Q: The target is a bacterial mRNA interferase: MKALMMDYKRGDIVLVNFNPQKRAEEVSKVRPAIIISDSDLNQVLDLVTVVALTTNLIDDAEPLRVRISARNDLKQESDAMIEQLRSVAKSRIGETVASLTKGELAKIAYGIKEMLHL

The starting nanobody, numbered sequentially like the target, is: QVQLVESGGGVVQPGRSLRLSCAASGFSSSFYLMGWYRQAPGKQRELVASIISNTGSTYYADSVKGRFTISRDNSKNTMYLQMNSLKPEDTAVYYCAKKVFPDDPKGADVWGQGTQVTVSS

The predicted pose of the binder on its target:
């Protein structure tokens, strides 16, 4: 049987289950997010760092919002919410739906640096 | 590369039941988000129900709560919609869909071809 394996690549857009533990699970707490942690580290660590996407768009909000165009299975224009940088367990990560361009990754990296004063 | 194929539609009298099936393939993970949508003649497509594949958590539109049940058979990669107490207003083409954003009632990312459900006296 062919196993369904995730390689947790930086720049992939994946479904993530953001439901908090010990609460009733809601479908609305599942949404796409961008993997931003290093691909090699993702292979060895238990946690993966992600930035969530939203279809609630806010224009002209860079660097805290980075606009992501539709591509692949991500059929809706969305914003990456830089302030919602979060580490999640691999068990919360599911279907890969798209990937970012190098330019989009650079904008997200810049936003994270600005937010964290780095 | 996700492919979705619906079946089980038909013509039934009001008050009767139907069970729709959606055969799915091509997912990269056992965790994905799926739903059923429907489109009546002259109306926009609307979300009926959705499910998180691996946990089984569900959402239902108010118009179908208590009458319809979405479920998934993990061993068969098949999603179901059990439709009880059918009404003429349930008449529509029903579409199985893969979802990426859970809160978009009109949008999905991959669609099946649809199956017709007609409820008439």
């Amino acid at each position: 049987m062919k196993a369904l394996m995730m390689d947790y690549k930086r720049g992939d857009i994946v479904l993530v289950n953001f439901n908090p533990q010990k609460r009733a699970e809601e479908v609305s707490k599942v949404r796409p997010a961008i993997i931003i942690s290093d691909s090699d580290l993702n292979q060895v660590l238990d946690l993966v760092t992600v930035v969530a996407l939203t279809t609630n768009l806010i224009d002209d909000a860079e660097p805290l919002r980075v606009r992501i165009s539709a591509r692949n299975d991500l059929k809706q224009e969305s914003d990456a919410m830089i302030e919602q940088l979060r580490s999640v367990a691999k068990s919360r990560i599911g279907e890969t739906v798209a990937s970012l361009t190098k330019g989009e990754l650079a904008k997200i990296a810049y936003g994270i640096k600005e937010m964290l004063h780095l | 590369q996700v492919q979705l194929v619906e079946s089980g539609g038909g013509v039934v009298q009001p008050g009767r039941s139907l069970r729709l099936s959606c055969a799915a393939s091509g997912f990269s993970s056992s965790f994905y988000l799926m739903g059923w949508y429907r489109q009546a003649p002259g109306k926009q497509r609307e979300l009926v129900a959705s499910i998180i594949s691996n946990t089984g958590s569900t959402y239902y539109a108010d118009s179908v709560k208590g009458r319809f049940t979405i479920s998934r058979d993990n061993s068969k990669n098949t999603m179901y919609l059990q439709m009880n107490s059918l009404k003429p207003e349930d008449t529509a083409v029903y579409y199985c869909a893969k979802k990426v954003f859970p809160d978009d009632p009109k949008g999905a990312d991959v669609w099946g071809q649809g199956t017709q459900v007609t409820v008439s006296s």

A: All structures and binding effects here are predictions from computer models, not measurements.

Q: What does L33V+D109S do to the nanobody?

A: The modelled interaction gets stronger, making this the template for further swaps. In CDR1, position 33 shifts from target Val27 to Val30. In CDR3, Ser109 still touches target Asp73 but loses a hydrogen bond to Lys75's backbone, while binder Lys98 gains a salt bridge to target Glu95. Removing a negative charge beside Asp73 may help, though neither swap can be credited alone.

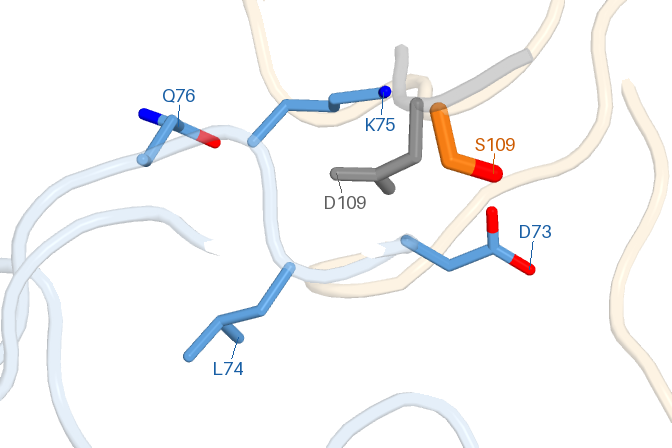
D109S near target Asp73 and Lys75, with the old side chain gray, the new one orange and target residues blue. Here and below, any dashes link polar atoms that lie close in one sampled model; some don't hold up in repeat predictions, and the text doesn't count them.

Q: And V100W, in CDR3?

A: The predicted interaction becomes much weaker. Val100 rests against target Pro32 and Val97; tryptophan is probably too bulky there, and the nanobody has no reliable placement.

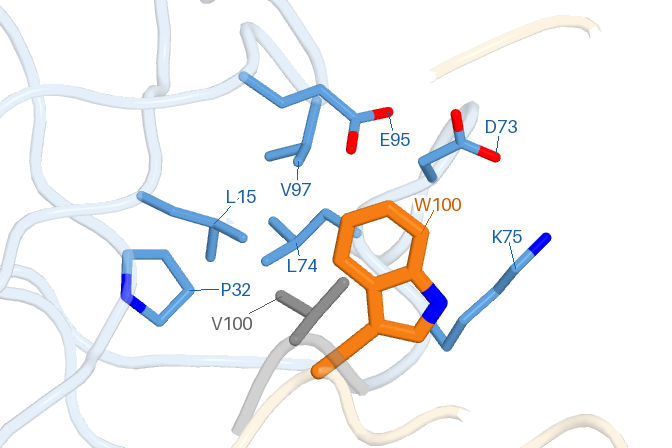
V100W beside target Pro32 and Val97.

Q: How does P102I fare?

A: It greatly weakens the modelled interaction. Pro102 in CDR3 meets target Val27 and Val30, whereas isoleucine makes no consistent contact, and CDR2 loses contacts with target Glu25 and Val27. Proline's rigid ring may hold the loop in shape.

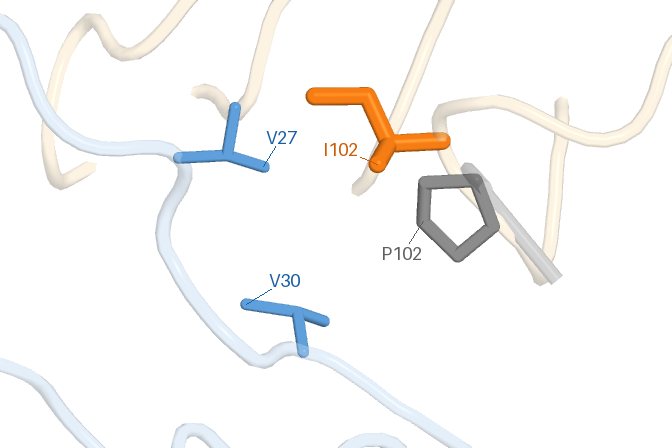
P102I with target Val27 and Val30.

Q: What about F31H, in CDR1?

A: Computed binding is far weaker. Phe31 nestles among target residues including Leu15, Val16 and Ile93, with a backbone hydrogen bond to Glu95. Histidine yields no dependable pose, perhaps because it is too polar for this largely hydrophobic patch.

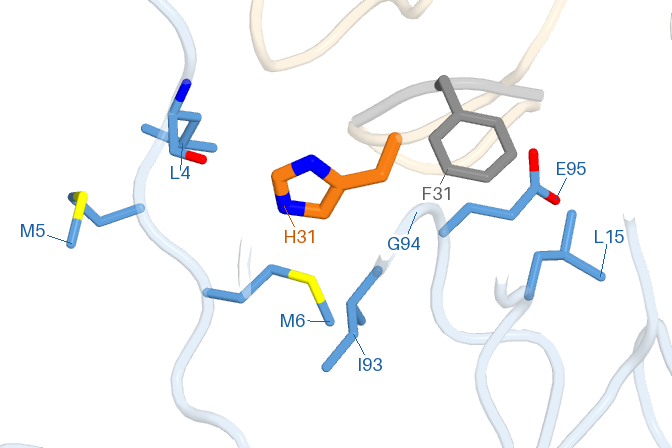
F31H near target Leu15, Ile93 and Glu95.

Q: What happens with V100Y?

A: The modelled interaction gets much weaker. Valine's fit against target Pro32 and Val97 gives way to an uncertain pose, as with tryptophan, suggesting little room for an aromatic ring.

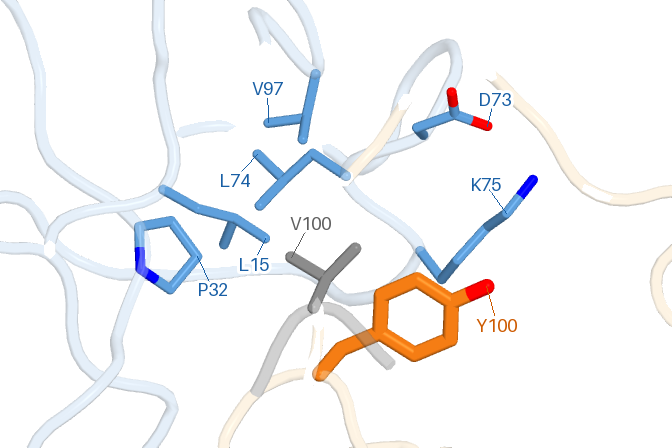
V100Y beside target Pro32 and Val97.

Q: What does T58W do in CDR2?

A: It weakens the predicted interaction. Thr58 only grazes target Val27, while Trp58 forms a backbone hydrogen bond with it. However, binder Ile52 and Thr55 lose contacts with target Glu25, and binder Val33 leaves target Val30, which may outweigh the gain.

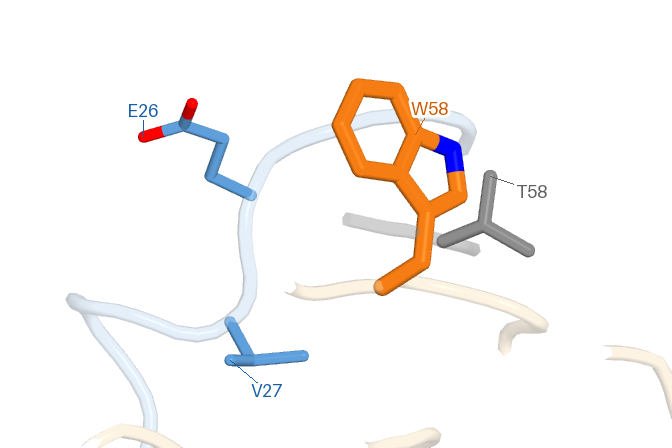
T58W with target Glu26 and Val27.

Q: And D104L, in CDR3?

A: This round gives a far weaker modelled interaction. Asp104 hydrogen-bonds to target Thr55 and Gln76. Leucine's side chain cannot, which may explain why no convincing pose emerges.

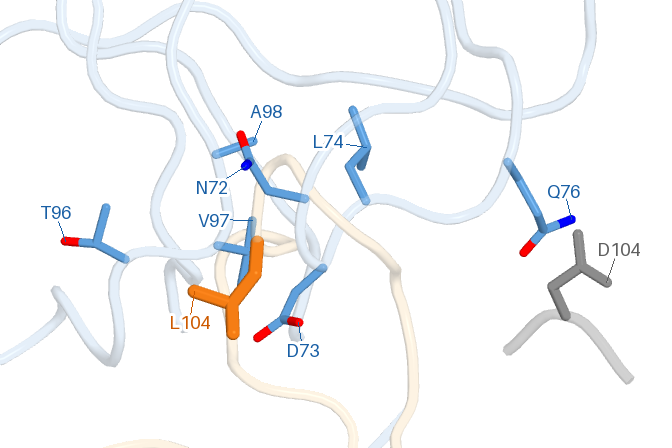
D104L laid onto the template's pose, near target Leu74 and Gln76.

Q: How about Y32R, in CDR1?

A: Predicted binding weakens. Tyr32 lies against target Glu95, but arginine only brushes Glu95 and Leu15, forming no salt bridge despite its charge. CDR2 also loses contacts with target Glu25.

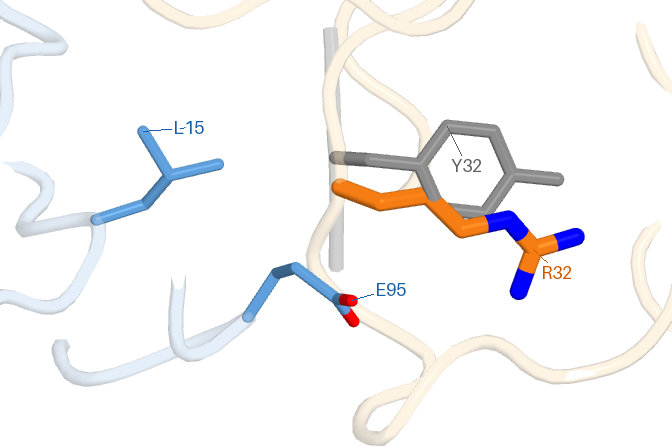
Y32R beside target Leu15 and Glu95.

Q: And Y32G at the same position?

A: The computed interaction gets much weaker. Glycine removes the side chain that meets target Glu95, and the pose becomes uncertain. Both swaps suggest that the ring helps support this part of the interface.

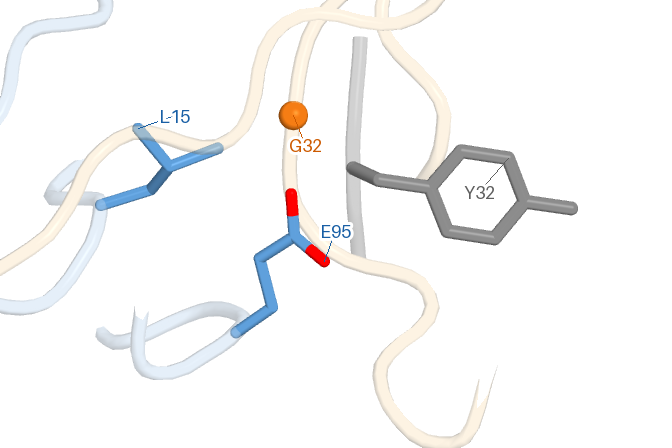
Y32G laid onto the template's pose, with target Leu15 and Glu95.

Q: What comes of S30G, also in CDR1?

A: The modelled interaction strengthens, and this becomes the template. Gly30 touches target Gly94 and Glu95 less than serine does, but neighboring binder Ser29 gains a hydrogen bond to the backbone of target Met5. Glycine's flexibility may let the loop settle more comfortably.

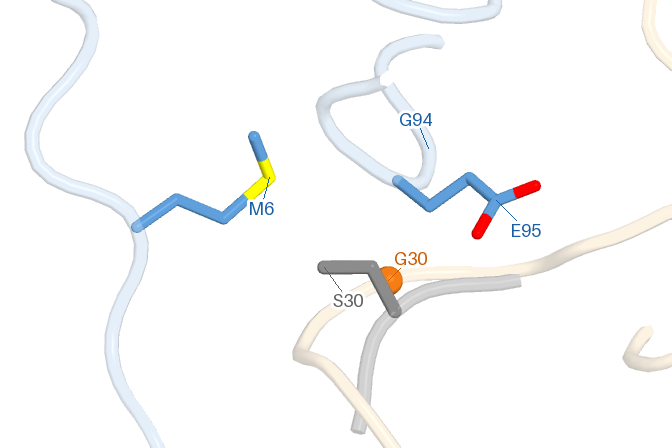
S30G near target Met6, Gly94 and Glu95.

Q: What does K106N do in CDR3?

A: Predicted binding stays about level, so the template keeps lysine. Either side chain merely skims target Gln76. Binder Ser50 gains contact with target Val27, while binder Ser29 loses its bond to target Met5.

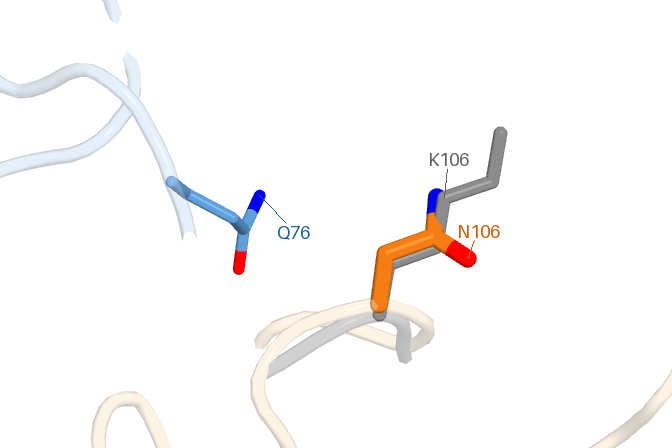
K106N beside target Gln76.

Q: How does F101Y+P102G fare in that loop?

A: Together they weaken the modelled interaction. Tyr101 retains much of phenylalanine's packing and adds hydrogen bonds to target Ser78 and the Thr54 backbone. Gly102 trades proline's packing against target Val27 and Val30 for a backbone bond to Val30. Meanwhile, binder Ile52, Thr55 and Ser57 lose contacts with target Glu25, possibly costing more than the new bonds provide.

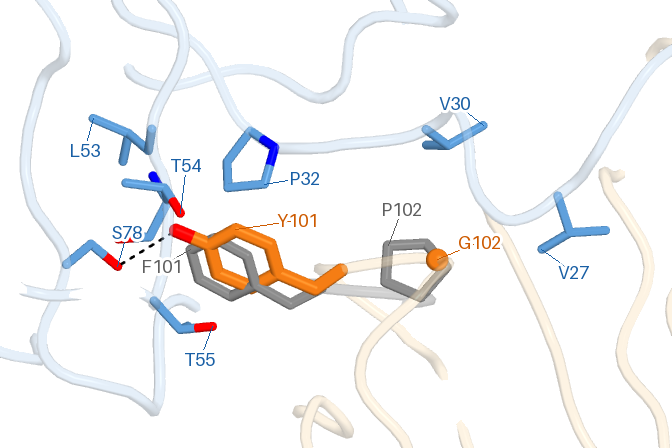
F101Y+P102G with target Val27, Val30, Thr54 and Ser78.

Q: And I52N+S109D?

A: The predicted interaction is far weaker. In the template, Ile52 lies against target Glu25, Val27 and Val30, and Ser109 against target Asp73; the variant cannot be placed reliably. Lost hydrophobic packing, renewed charge repulsion or both could be responsible.

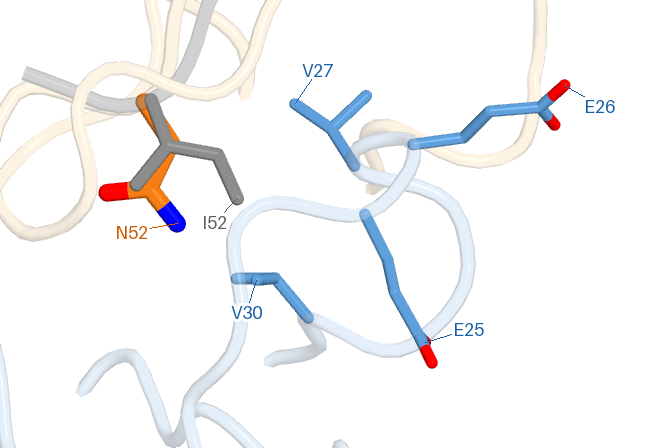
I52N near target Glu25, Val27 and Val30.

Q: What about K106D?

A: Computed binding is essentially unchanged, and the template stands. Aspartate, like lysine, hardly reaches target Gln76, although binder Ser29 again loses its bond to target Met5. Charge seems to matter little here.

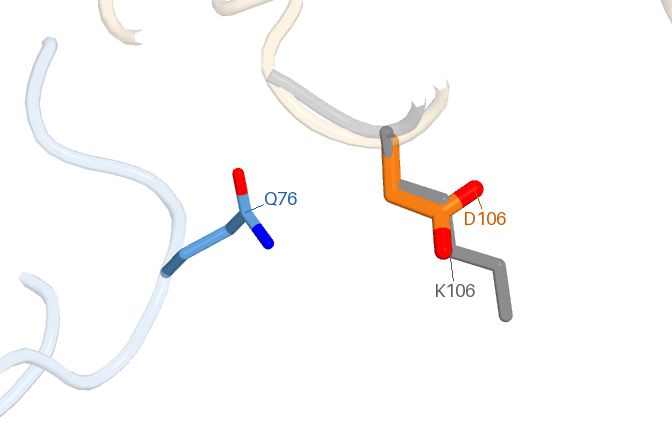
K106D beside target Gln76.

Q: What does K99L do in CDR3?

A: It makes the modelled interaction stronger and joins the template. Lys99 only grazes target Leu15 and Glu95, and leucine only grazes Leu15, so the contacts do not explain the gain.

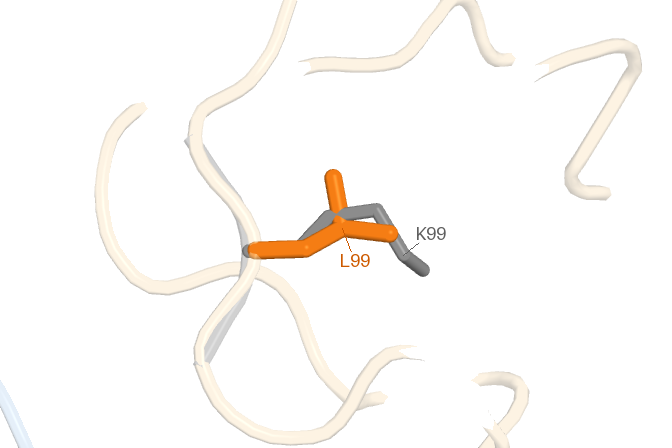
K99L, with no target residue close enough to draw.

Q: How about I52W+S57V, in CDR2?

A: Predicted binding weakens sharply. Trp52 keeps isoleucine's partners and also reaches target Asn17. But Val57 cannot make serine's hydrogen bond to target Glu25, and binder Thr55 loses Glu25 too. Added bulk and lost hydrogen bonds may both contribute; this round cannot separate the swaps.

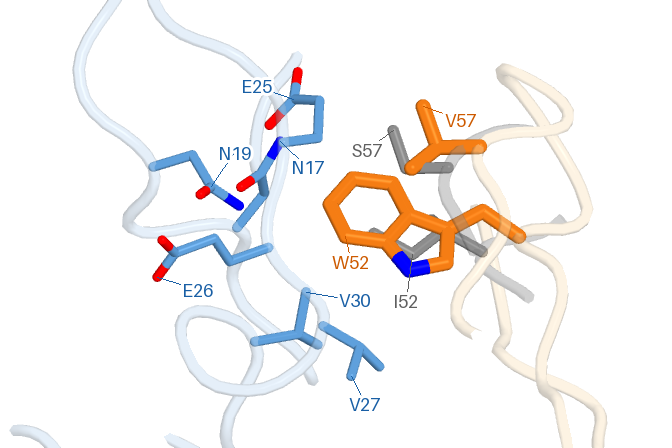
I52W+S57V with target Asn17, Glu25, Val27 and Val30.

Q: And F101Y alone?

A: The modelled interaction holds about steady, so Phe101 stays. Tyrosine keeps the packing against target Pro32, Leu53, Thr54, Thr55 and Leu74, and hydrogen-bonds to Ser78. This points to P102G as the likely liability in the earlier pair, though the template now differs by K99L.

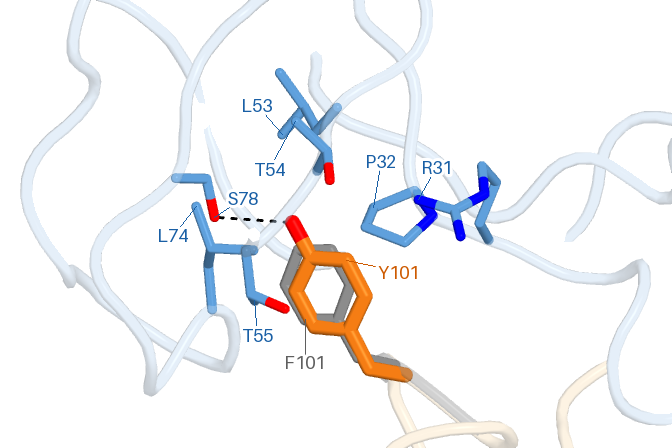
F101Y among target Pro32, Leu53, Leu74 and Ser78.

Q: Which design ranks highest overall?

A: The one carrying S30G+L33V+K99L+D109S, with a predicted interaction far stronger than the start's and a confidently modelled interface: QVQLVESGGGVVQPGRSLRLSCAASGFSSGFYVMGWYRQAPGKQRELVASIISNTGSTYYADSVKGRFTISRDNSKNTMYLQMNSLKPEDTAVYYCAKLVFPDDPKGASVWGQGTQVTVSS

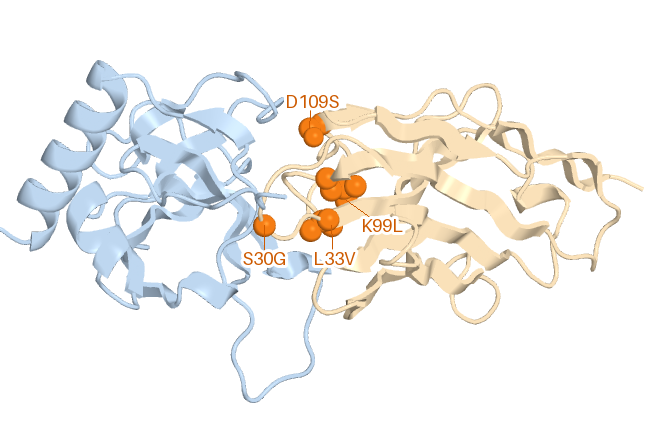
The final complex, with the target pale blue, the binder pale orange and side chains that differ from the start as orange spheres.

Q: What does this target want from a binder?

A: The predictions favor well-fitted hydrophobic side chains: Phe31 against target Leu15 and Ile93, compact Val100 against target Pro32 and Val97, and phenylalanine or tyrosine at 101. Binder Pro102 and Ile52 cover target Val27 and Val30, while binder Tyr32 rests on target Glu95.

Around these, they favor matched polar partners: binder Thr55 and Ser57 for target Glu25, binder Asp104 for target Thr55, and salt bridges from binder Lys98 to target Asp73 and Glu95 and from binder Asp103 to target Arg31. They also prefer the binder's Gly30, Leu99 and the Val33 and Ser109 pair, while 106 is tolerant. They disfavor large aromatics at 58 or 100, histidine at 31, leucine at 104, losing the rings at 32 or 102, and swaps that loosen CDR2's hold on target Glu25.